The target is an XRE family transcriptional regulator from Enterobacterales.

Target sequence: MLKSSEVKLAKIIADLAIFLEFTSEELLDPDAAVEAMEQVAAELQLLDDEERSNLANIFIDLSNEYEGDKSEYVRDLPESLGLI

Starting nanobody, numbered sequentially: QVQLQESGGGLVMTGGSLRLSCAVSGRRRRGHGKAWFRQAPGKEREFVSGMISSQGETYSADSVKDRFTISRDKTKNTVYLQMNSLKPEDTAVYYCAAKKSYVFNEESFESKKKYWGQGTQVTVSS

Backbone model:
């Protein structure tokens, strides 16, 4: 499997997660946003240890493409999604 | 970042009641599941009661499950711990925690990574 496609899919996940986390509470119910991310995390628990480690490293690398709070949020995704 | 501020501690007689509050503020989603922990003098911090999902499911330690109830007020971004039938053994500093993980299960409250409040003292006298 090409590493390029995995990075692109991880980027999509990161961008959607940022939308769910950083969209104002007036526009997006915080409970709905967290519930959506809980579903993402649940699916990612189906990955094996090698797959989790690979994805975690991709998120860490991707975090450098963002600034400030968004970069910090993406860097924390491995832990918050249960990959590590 | 999320900020957690506990209040409502104090001195109470055995058999009495207290309600602890945890005001949640800070960045947008304000953390995920919320829980109460406590630490008695000379002991390790231990789990008391938690909300284990955004849907409001709760879990409490066996030692308190019939006496303590966790709840929340979504409009005030506040989590409560109602403590009834207090015993001297409940004397401790009580901490509010918000978990950093989206993983939904009771074990995630025992995860190492949480945001912590400063704590509020509860003292139960004979």
């Amino acid at each position: 499997m090409l590493k390029s496609s995995e990075v692109k899919l991880a980027k999509i996940i990161a961008d959607l997660a940022i939308f769910l986390e950083f969209t104002s509470e007036e526009l997006l119910d915080p409970d709905a946003a967290v519930e959506a991310m809980e579903q993402v995390a649940a699916e990612l628990q189906l990955l094996d240890d090698e797959e989790r480690s690979n994805l975690a490293n991709i998120f860490i690398d991707l975090s450098n493409e963002y600034e400030g709070d968004k970069s910090e949020y993406v860097r924390d995704l491995p832990e918050s999604l249960g990959l590590i | 970042q999320v900020q957690l501020q506990e209040s409502g501690g104090g001195l109470v007689m055995t058999g009495g009641s207290l309600r602890l509050s945890c005001a949640v503020s800070g960045r947008r989603r304000r953390g995920h599941g919320k829980a109460w922990f406590r630490q008695a003098p000379g002991k390790e911090r231990e789990f008391v009661s938690g909300m284990i999902s955004s849907q409001g499911e709760t879990y409490s330690a066996d030692s308190v499950k019939d006496r303590f109830t966790i709840s929340r007020d979504k409009t005030k971004n506040t989590v409560y711990l109602q403590m009834n039938s207090l015993k001297p053994e409940d004397t401790a500093v009580y901490y509010c925690a918000a978990k950093k993980s989206y993983v939904f299960n009771e074990e995630s409250f025992e995860s190492k990574k949480k945001y912590w409040g400063q704590g509020t003292q509860v003292t139960v006298s004979s």

All structures and binding effects here are model predictions, and experiments might show something different.

## Trial 1: R27L and R29T

In the binder's CDR1, R27 formed a salt bridge with target D69, while R29 only grazed target E21 and E25. Mutating them together was computed to be about neutral, so the starting design remained the baseline. L27 had no stable contact, and T29 rested against target Y73. Binder R28 took over the bridge to D69, which may have offset the loss.

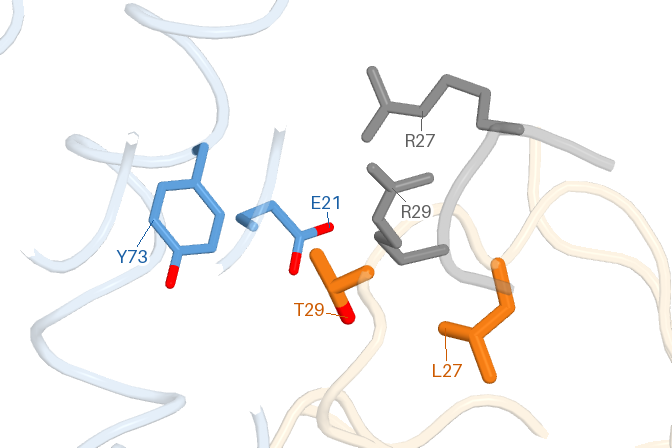
R27L and R29T near target E21 and Y73, with the old binder overlaid on the new pose (old side chains gray, new ones orange, target residues blue). Only one of the repeated predictions is pictured each time, with dashes for its possible hydrogen bonds; the text follows the consensus of the predictions, so the two can differ.

## Trial 2: H32F and G56K

H32 in CDR1 lightly touched target V34, and G56 in CDR2 had no steady partner. The calculation favored this pair of mutations, and both entered the baseline. F32 made no lasting contact, but K56 lay against target E35 and formed a salt bridge with it. A lysine reaching an acid is the more obvious explanation, although neither mutation was tested alone.

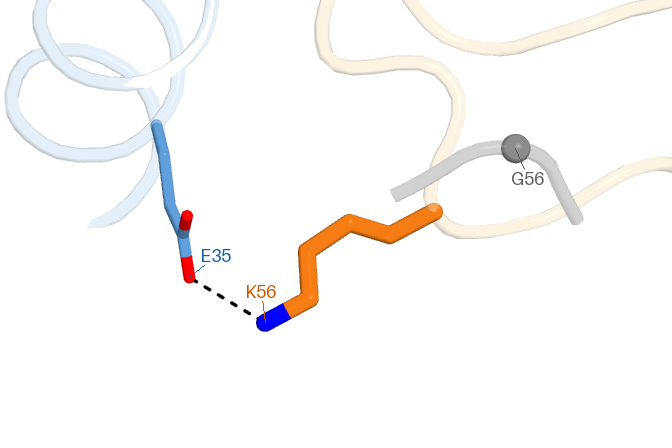
G56K beside target E35.

## Trial 3: R28T and S53R

Binder R28 packed against target F22, and the backbone of S53 in CDR2 hydrogen-bonded to target E38. The combination was computed to be unfavorable and was dropped. T28 lost touch with the target, R53 only brushed E38, and neighboring binder S54 lost a hydrogen bond to that glutamate. Threonine may have been too short at one site, or arginine too bulky at the other.

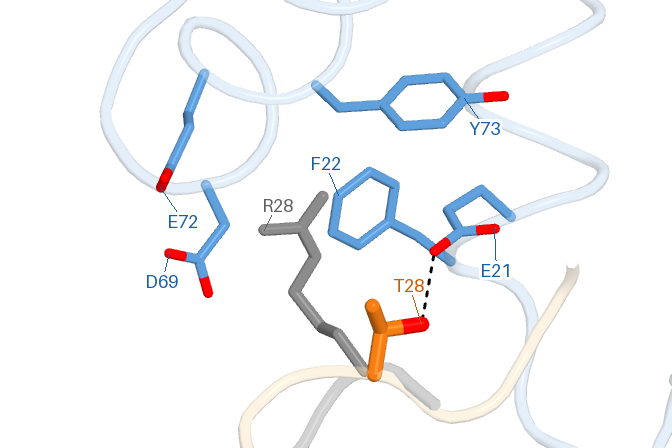
R28T with target E21, F22, D69, E72 and Y73.

## Trial 4: S53G

This mutation removed the side chain of binder S53, whose backbone bonded to target E38. The calculation found essentially no difference, and the baseline kept serine. G53 made only glancing contact with target D31 and E38, and binder K56 lost its bridge to target E35. The serine side chain appeared dispensable.

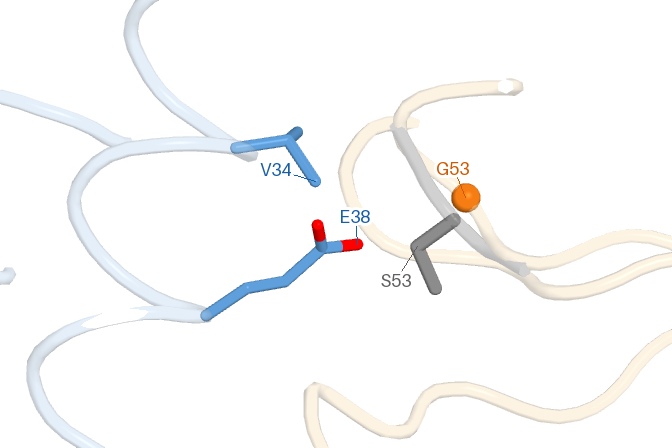
S53G near target V34 and E38.

## Trial 5: G31R and S111T

G31 in CDR1 grazed target V34, and S111 in CDR3 hydrogen-bonded to target E79. These mutations were disfavored by the calculation and discarded. R31 bonded to the target backbone at L20, E21 and T23 and packed against E21, P30 and V34, but binder R30 lost its own bonds to L20 and E21. The new arginine seems to have displaced its neighbor rather than added to the interface. T111 also let go of E79, so either mutation could have been responsible.

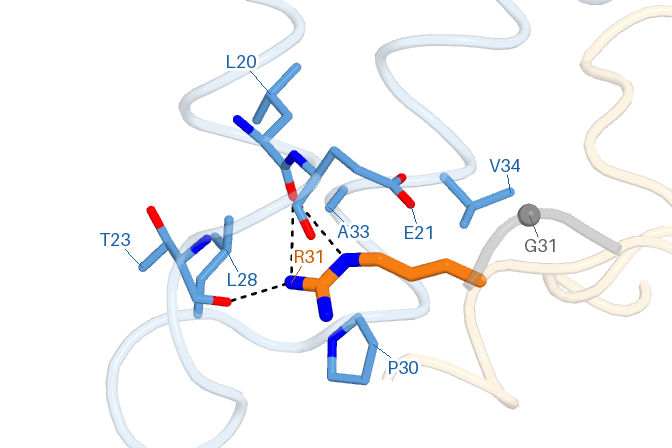
G31R among target L20, E21, T23, L28, P30, A33 and V34.

## Trial 6: I52N

I52 in CDR2 made only marginal contact with target E38. Asparagine here was computed to be favorable and joined the baseline. N52 touched E38 just as lightly, so the contacts did not explain the gain. A polar amide may simply be a better neighbor for a carboxylate than a hydrophobic side chain is.

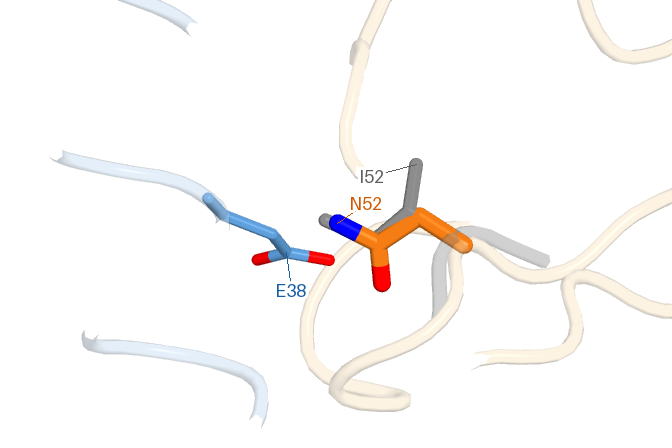
I52N next to target E38.

## Trial 7: N52F and K56V

Binder N52 sat at the edge of target E38, and K56 held a salt bridge with target E35. The calculation disfavored making both hydrophobic, leaving the baseline unchanged. Neither F52 nor V56 kept a steady contact, and the backbones of binder S53 and S54 lost their hydrogen bonds to E38. This acidic stretch of helix probably suits polar and positive partners better.

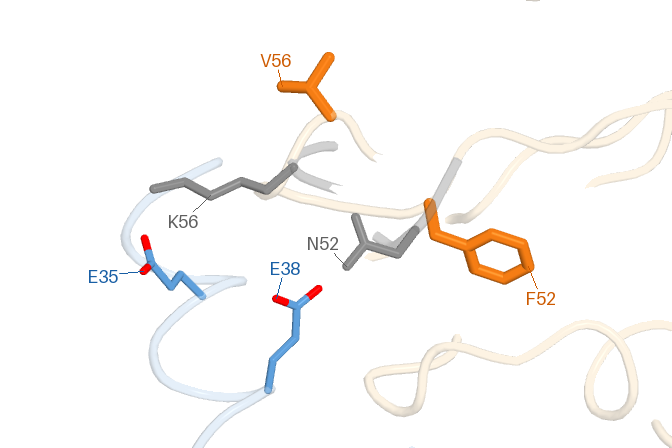
N52F and K56V with target E35 and E38.

## Trial 8: R29Y

R29 in CDR1 had no stable contact with the target in the baseline. Its replacement by tyrosine was computed to be unfavorable and was not kept. Y29 found no partner either, while binder K100 stopped packing against target Y73. The local contacts offered no clear cause, though losing a positive charge could matter against such an acidic target.

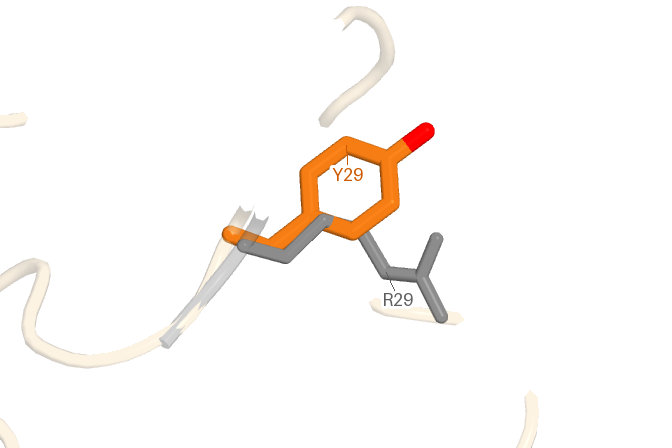
R29Y, with no target residue close enough to be drawn.

## Trial 9: R28T and K56S

Binder R28 formed a salt bridge with target E21 and packed against F22, while binder K56 paired with target E35. Shortening both was disfavored by the calculation, so the baseline stood. T28 had no steady contact, and S56 merely skimmed target E38. A new bridge from binder R29 to target E72 apparently could not make up for the two that were lost.

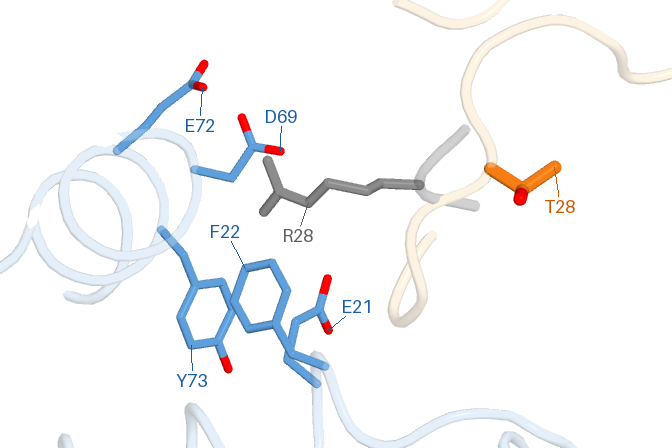
R28T alongside target E21, F22, D69, E72 and Y73.

## Trial 10: S53G and F109D

Binder S53 bonded to target E38 through its backbone, and F109 in CDR3 had no steady contact. Together, the mutations were computed to be favorable, and both were carried forward. G53 lightly touched target V34 and E38, and D109 stayed off the interface. Elsewhere, binder R28 gained a bridge to target E72, and binder Y102 gained packing against V34.

The benefit may have come from a subtle shift in how the loops sat. S53G had been neutral alone, which hints at a role for F109D, but that test preceded I52N and could not settle the credit.

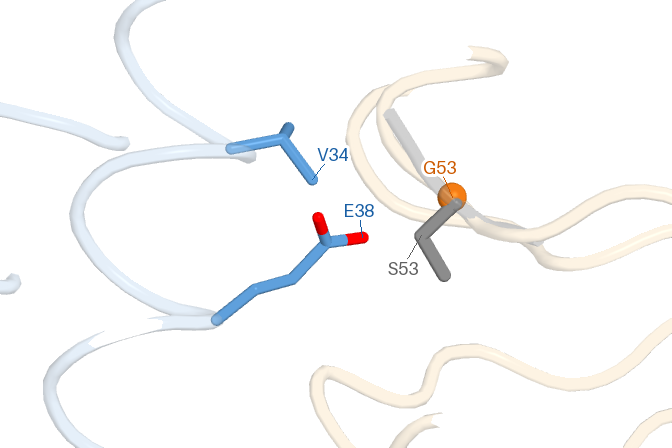
S53G with target V34 and E38.

## Trial 11: K100S and E110Q

In CDR3, K100 formed a salt bridge with target E21 and lay against Y73, whereas E110 had no regular partner. The calculation disfavored the double mutation, and it was set aside. S100 hydrogen-bonded to target E79 instead, and Q110 remained unengaged. Binder R28 also lost its bridges to target E21 and E72. Weaker charge pairing around E21 was a plausible cause.

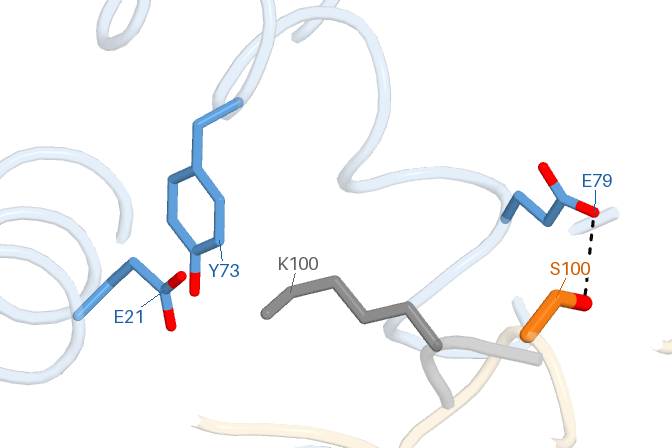
K100S with target E21, Y73 and E79.

## Trial 12: G53M

Binder G53 lay in light contact with target V34 and E38. Methionine in its place was computed to be strongly unfavorable, and glycine stayed. M53 packed against V34, but binder Y102 lost its contact there, and framework K74 lost its bridges to target D29 and D31. A long side chain probably wedged the surfaces apart, which would fit the acceptance of serine and glycine and the result of the arginine-containing variant.

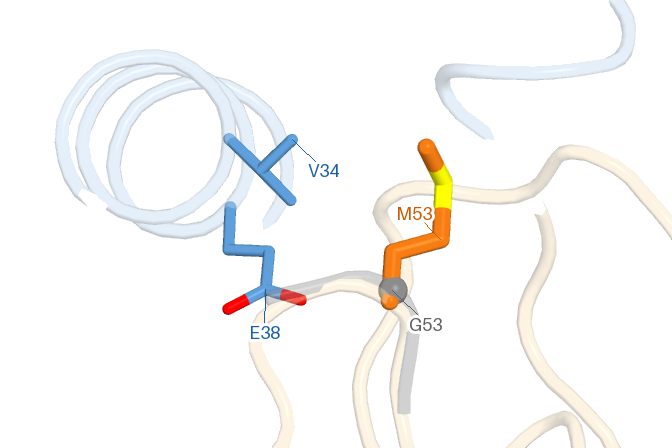
G53M beside target V34 and E38.

## Trial 13: S54T and K100R

Binder S54 packed against target V34 and E35 and hydrogen-bonded to E38 through both backbone and side chain. Binder K100 contacted target E21 and Y73. These two conservative mutations were strongly disfavored by the calculation and were dropped.

T54 kept the packing but lost both bonds to E38, perhaps because its extra methyl group disturbed a close fit. R100 retained the lysine's contacts and added target D76 and S80, yet binder R28 lost its bridges to target E21 and E72, and binder K99 its bridge to E79. Either mutation could have done the damage.

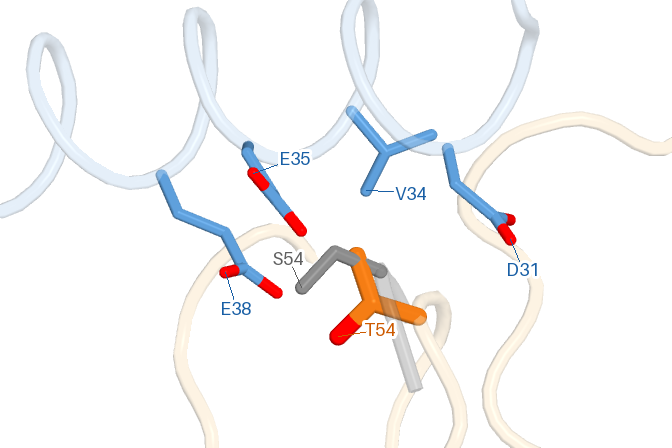
S54T among target D31, V34, E35 and E38.

## Trial 14: Y102R and V103R

Y102 in CDR3 nestled among target V34, M37, E38, Y73, S80 and L81, with a hydrogen bond to Y73 and a backbone-to-backbone bond with S80. Binder V103 packed against target L81. Arginine at both positions was computed to be highly unfavorable, and the baseline was retained.

R102 kept the S80 backbone bond and reached target A41 and Q45, but gave up V34, Y73 and L81. R103 contacted target G82 and I84 and came close to the like charge of target R52. Although the target is acidic overall, this patch seems to call for aromatic and hydrophobic side chains.

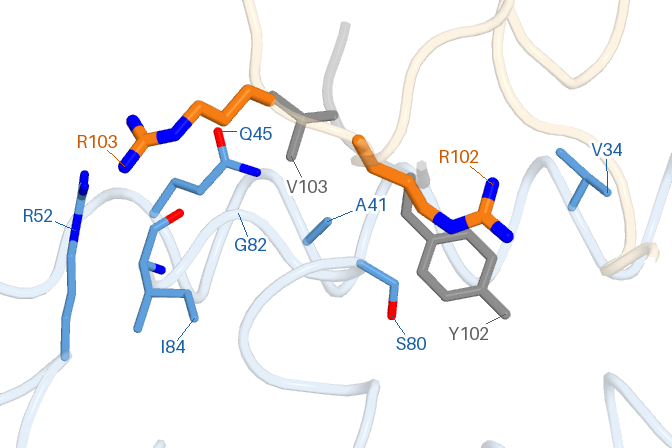
Y102R and V103R with target V34, A41, Q45, R52, S80, G82 and I84.

## Trial 15: R28T

Binder R28 now bridged target E21 and E72 and packed against F22 and D69. The calculation disfavored threonine here on its own, so arginine remained. T28 held none of those contacts, and new ones from binder R29 to target Y73 and D76 apparently fell short of replacing them. This isolated the cost of R28T and suggested that it had contributed in trials 3 and 9.

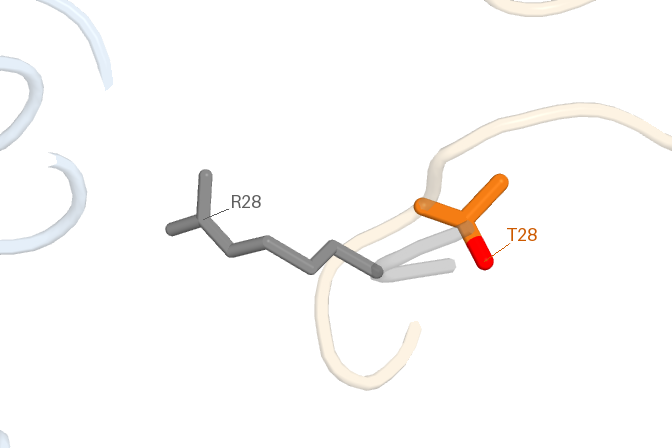
R28T with the old binder overlaid on the new pose and no target residue near enough to be drawn.

## Trial 16: K56H and Y102N

Binder K56 paired with target E35, and Y102 filled the patch lined by target V34, M37, Y73 and L81. The mutations were computed to be very unfavorable and were not adopted. H56, shorter and usually uncharged, only grazed E35. N102 kept target M37, E38 and the S80 backbone bond but lost the tyrosine's other contacts. As in trial 14, the backbone bond seemed insufficient without the ring, though a second mutation again shared the blame.

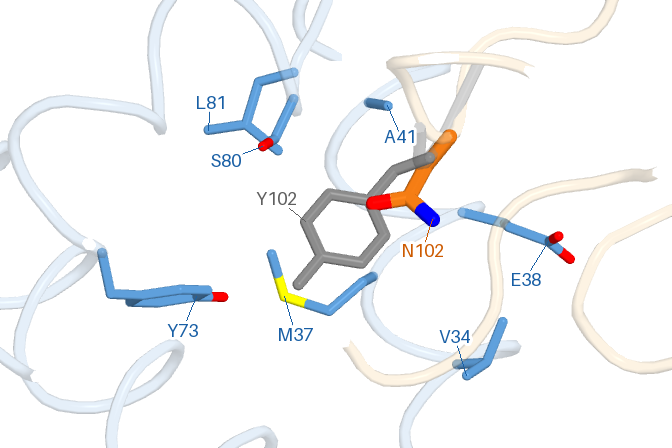
Y102N among target V34, M37, E38, A41, Y73, S80 and L81.

## Trial 17: S101L

S101 in CDR3 made only faint contact with target S80. Leucine was heavily disfavored by the calculation, and serine was kept. L101 packed against S80, and binder V103 gained contact with target Q45, so the contacts did not account for the penalty. Possibly the larger side chain strained the loop beside Y102 or covered polar groups without satisfying them.

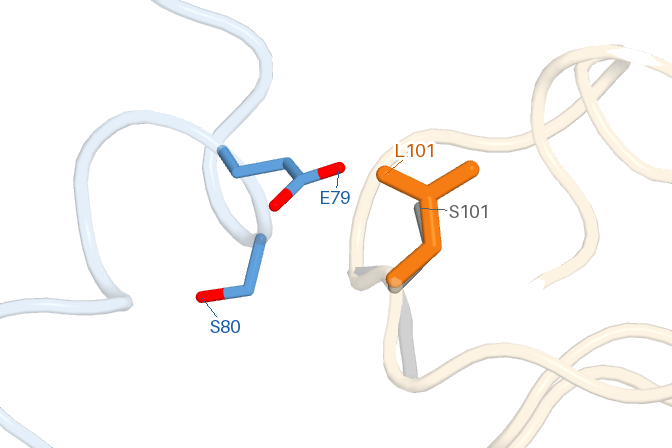
S101L near target E79 and S80.

## Trial 18: R30Y and S54H

R30 in CDR1 hydrogen-bonded to the target backbone at L20, E21 and T23 and packed against E21, P30 and V34. Binder S54 was doubly bonded to target E38. This pair was computed to be strongly unfavorable and was discarded.

Y30 kept the packing and added target A33, but of the backbone bonds only the one to T23 survived. Tyrosine cannot match arginine's several hydrogen-bond donors. H54 retained one bond to E38, while binder N52 lost its own bond to that residue. Both networks thinned, and either loss could explain the result.

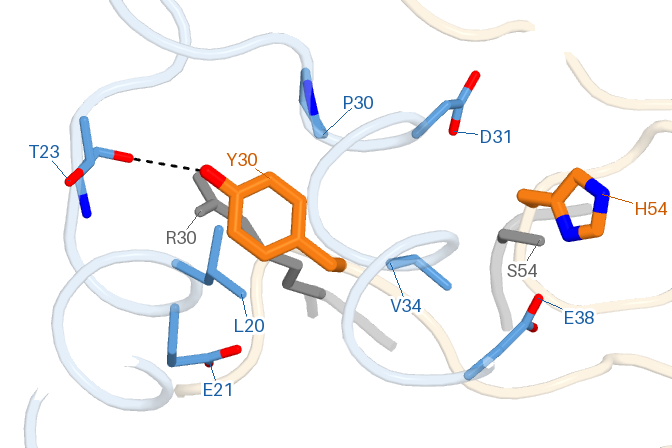
R30Y and S54H with target L20, E21, T23, P30, D31, V34 and E38.

## What the predictions favor

The best design was the baseline from trial 10, carrying H32F, I52N, S53G, G56K and F109D. The calculation strongly favored it over the starting nanobody, and its interface was predicted with confidence.

Final sequence: QVQLQESGGGLVMTGGSLRLSCAVSGRRRRGFGKAWFRQAPGKEREFVSGMNGSQKETYSADSVKDRFTISRDKTKNTVYLQMNSLKPEDTAVYYCAAKKSYVFNEESDESKKKYWGQGTQVTVSS

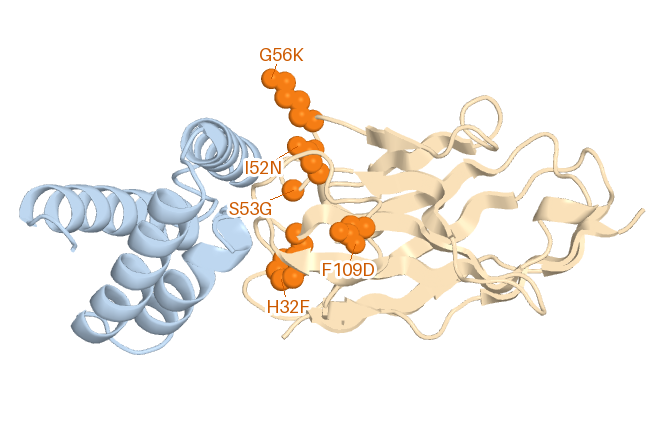
The final complex, with the target pale blue, the binder pale orange and side chains that differ from the start as orange spheres.

The predictions favor an aromatic and hydrophobic center, with binder Y102 against target V34, M37, Y73 and L81, and V103 beside it on L81. Around that center they favor long, positive side chains facing the target's acids: binder R28 at E21 and E72, K100 at E21, and K56 at E35. Binder R30 supplies hydrogen bonds to the target backbone at L20, E21 and T23. Further modelled bridges link binder R27 to target D69, framework R72 and K74 to the D29/D31 region, and K99 and K114 to E79, although R27 appeared replaceable.

Near target E38, the predictions favor compact binder residues: a polar N52, glycine or serine at 53, and S54 with its two hydrogen bonds. They argue against bulk at binder positions 53 and 101, shortening R28, and losing R29 to tyrosine. Variants that enlarged S54, replaced Y102 or put a positive charge near target R52 also fared poorly, though always with a second mutation present. Added contacts were no guarantee of better predicted binding, especially when they displaced existing ones.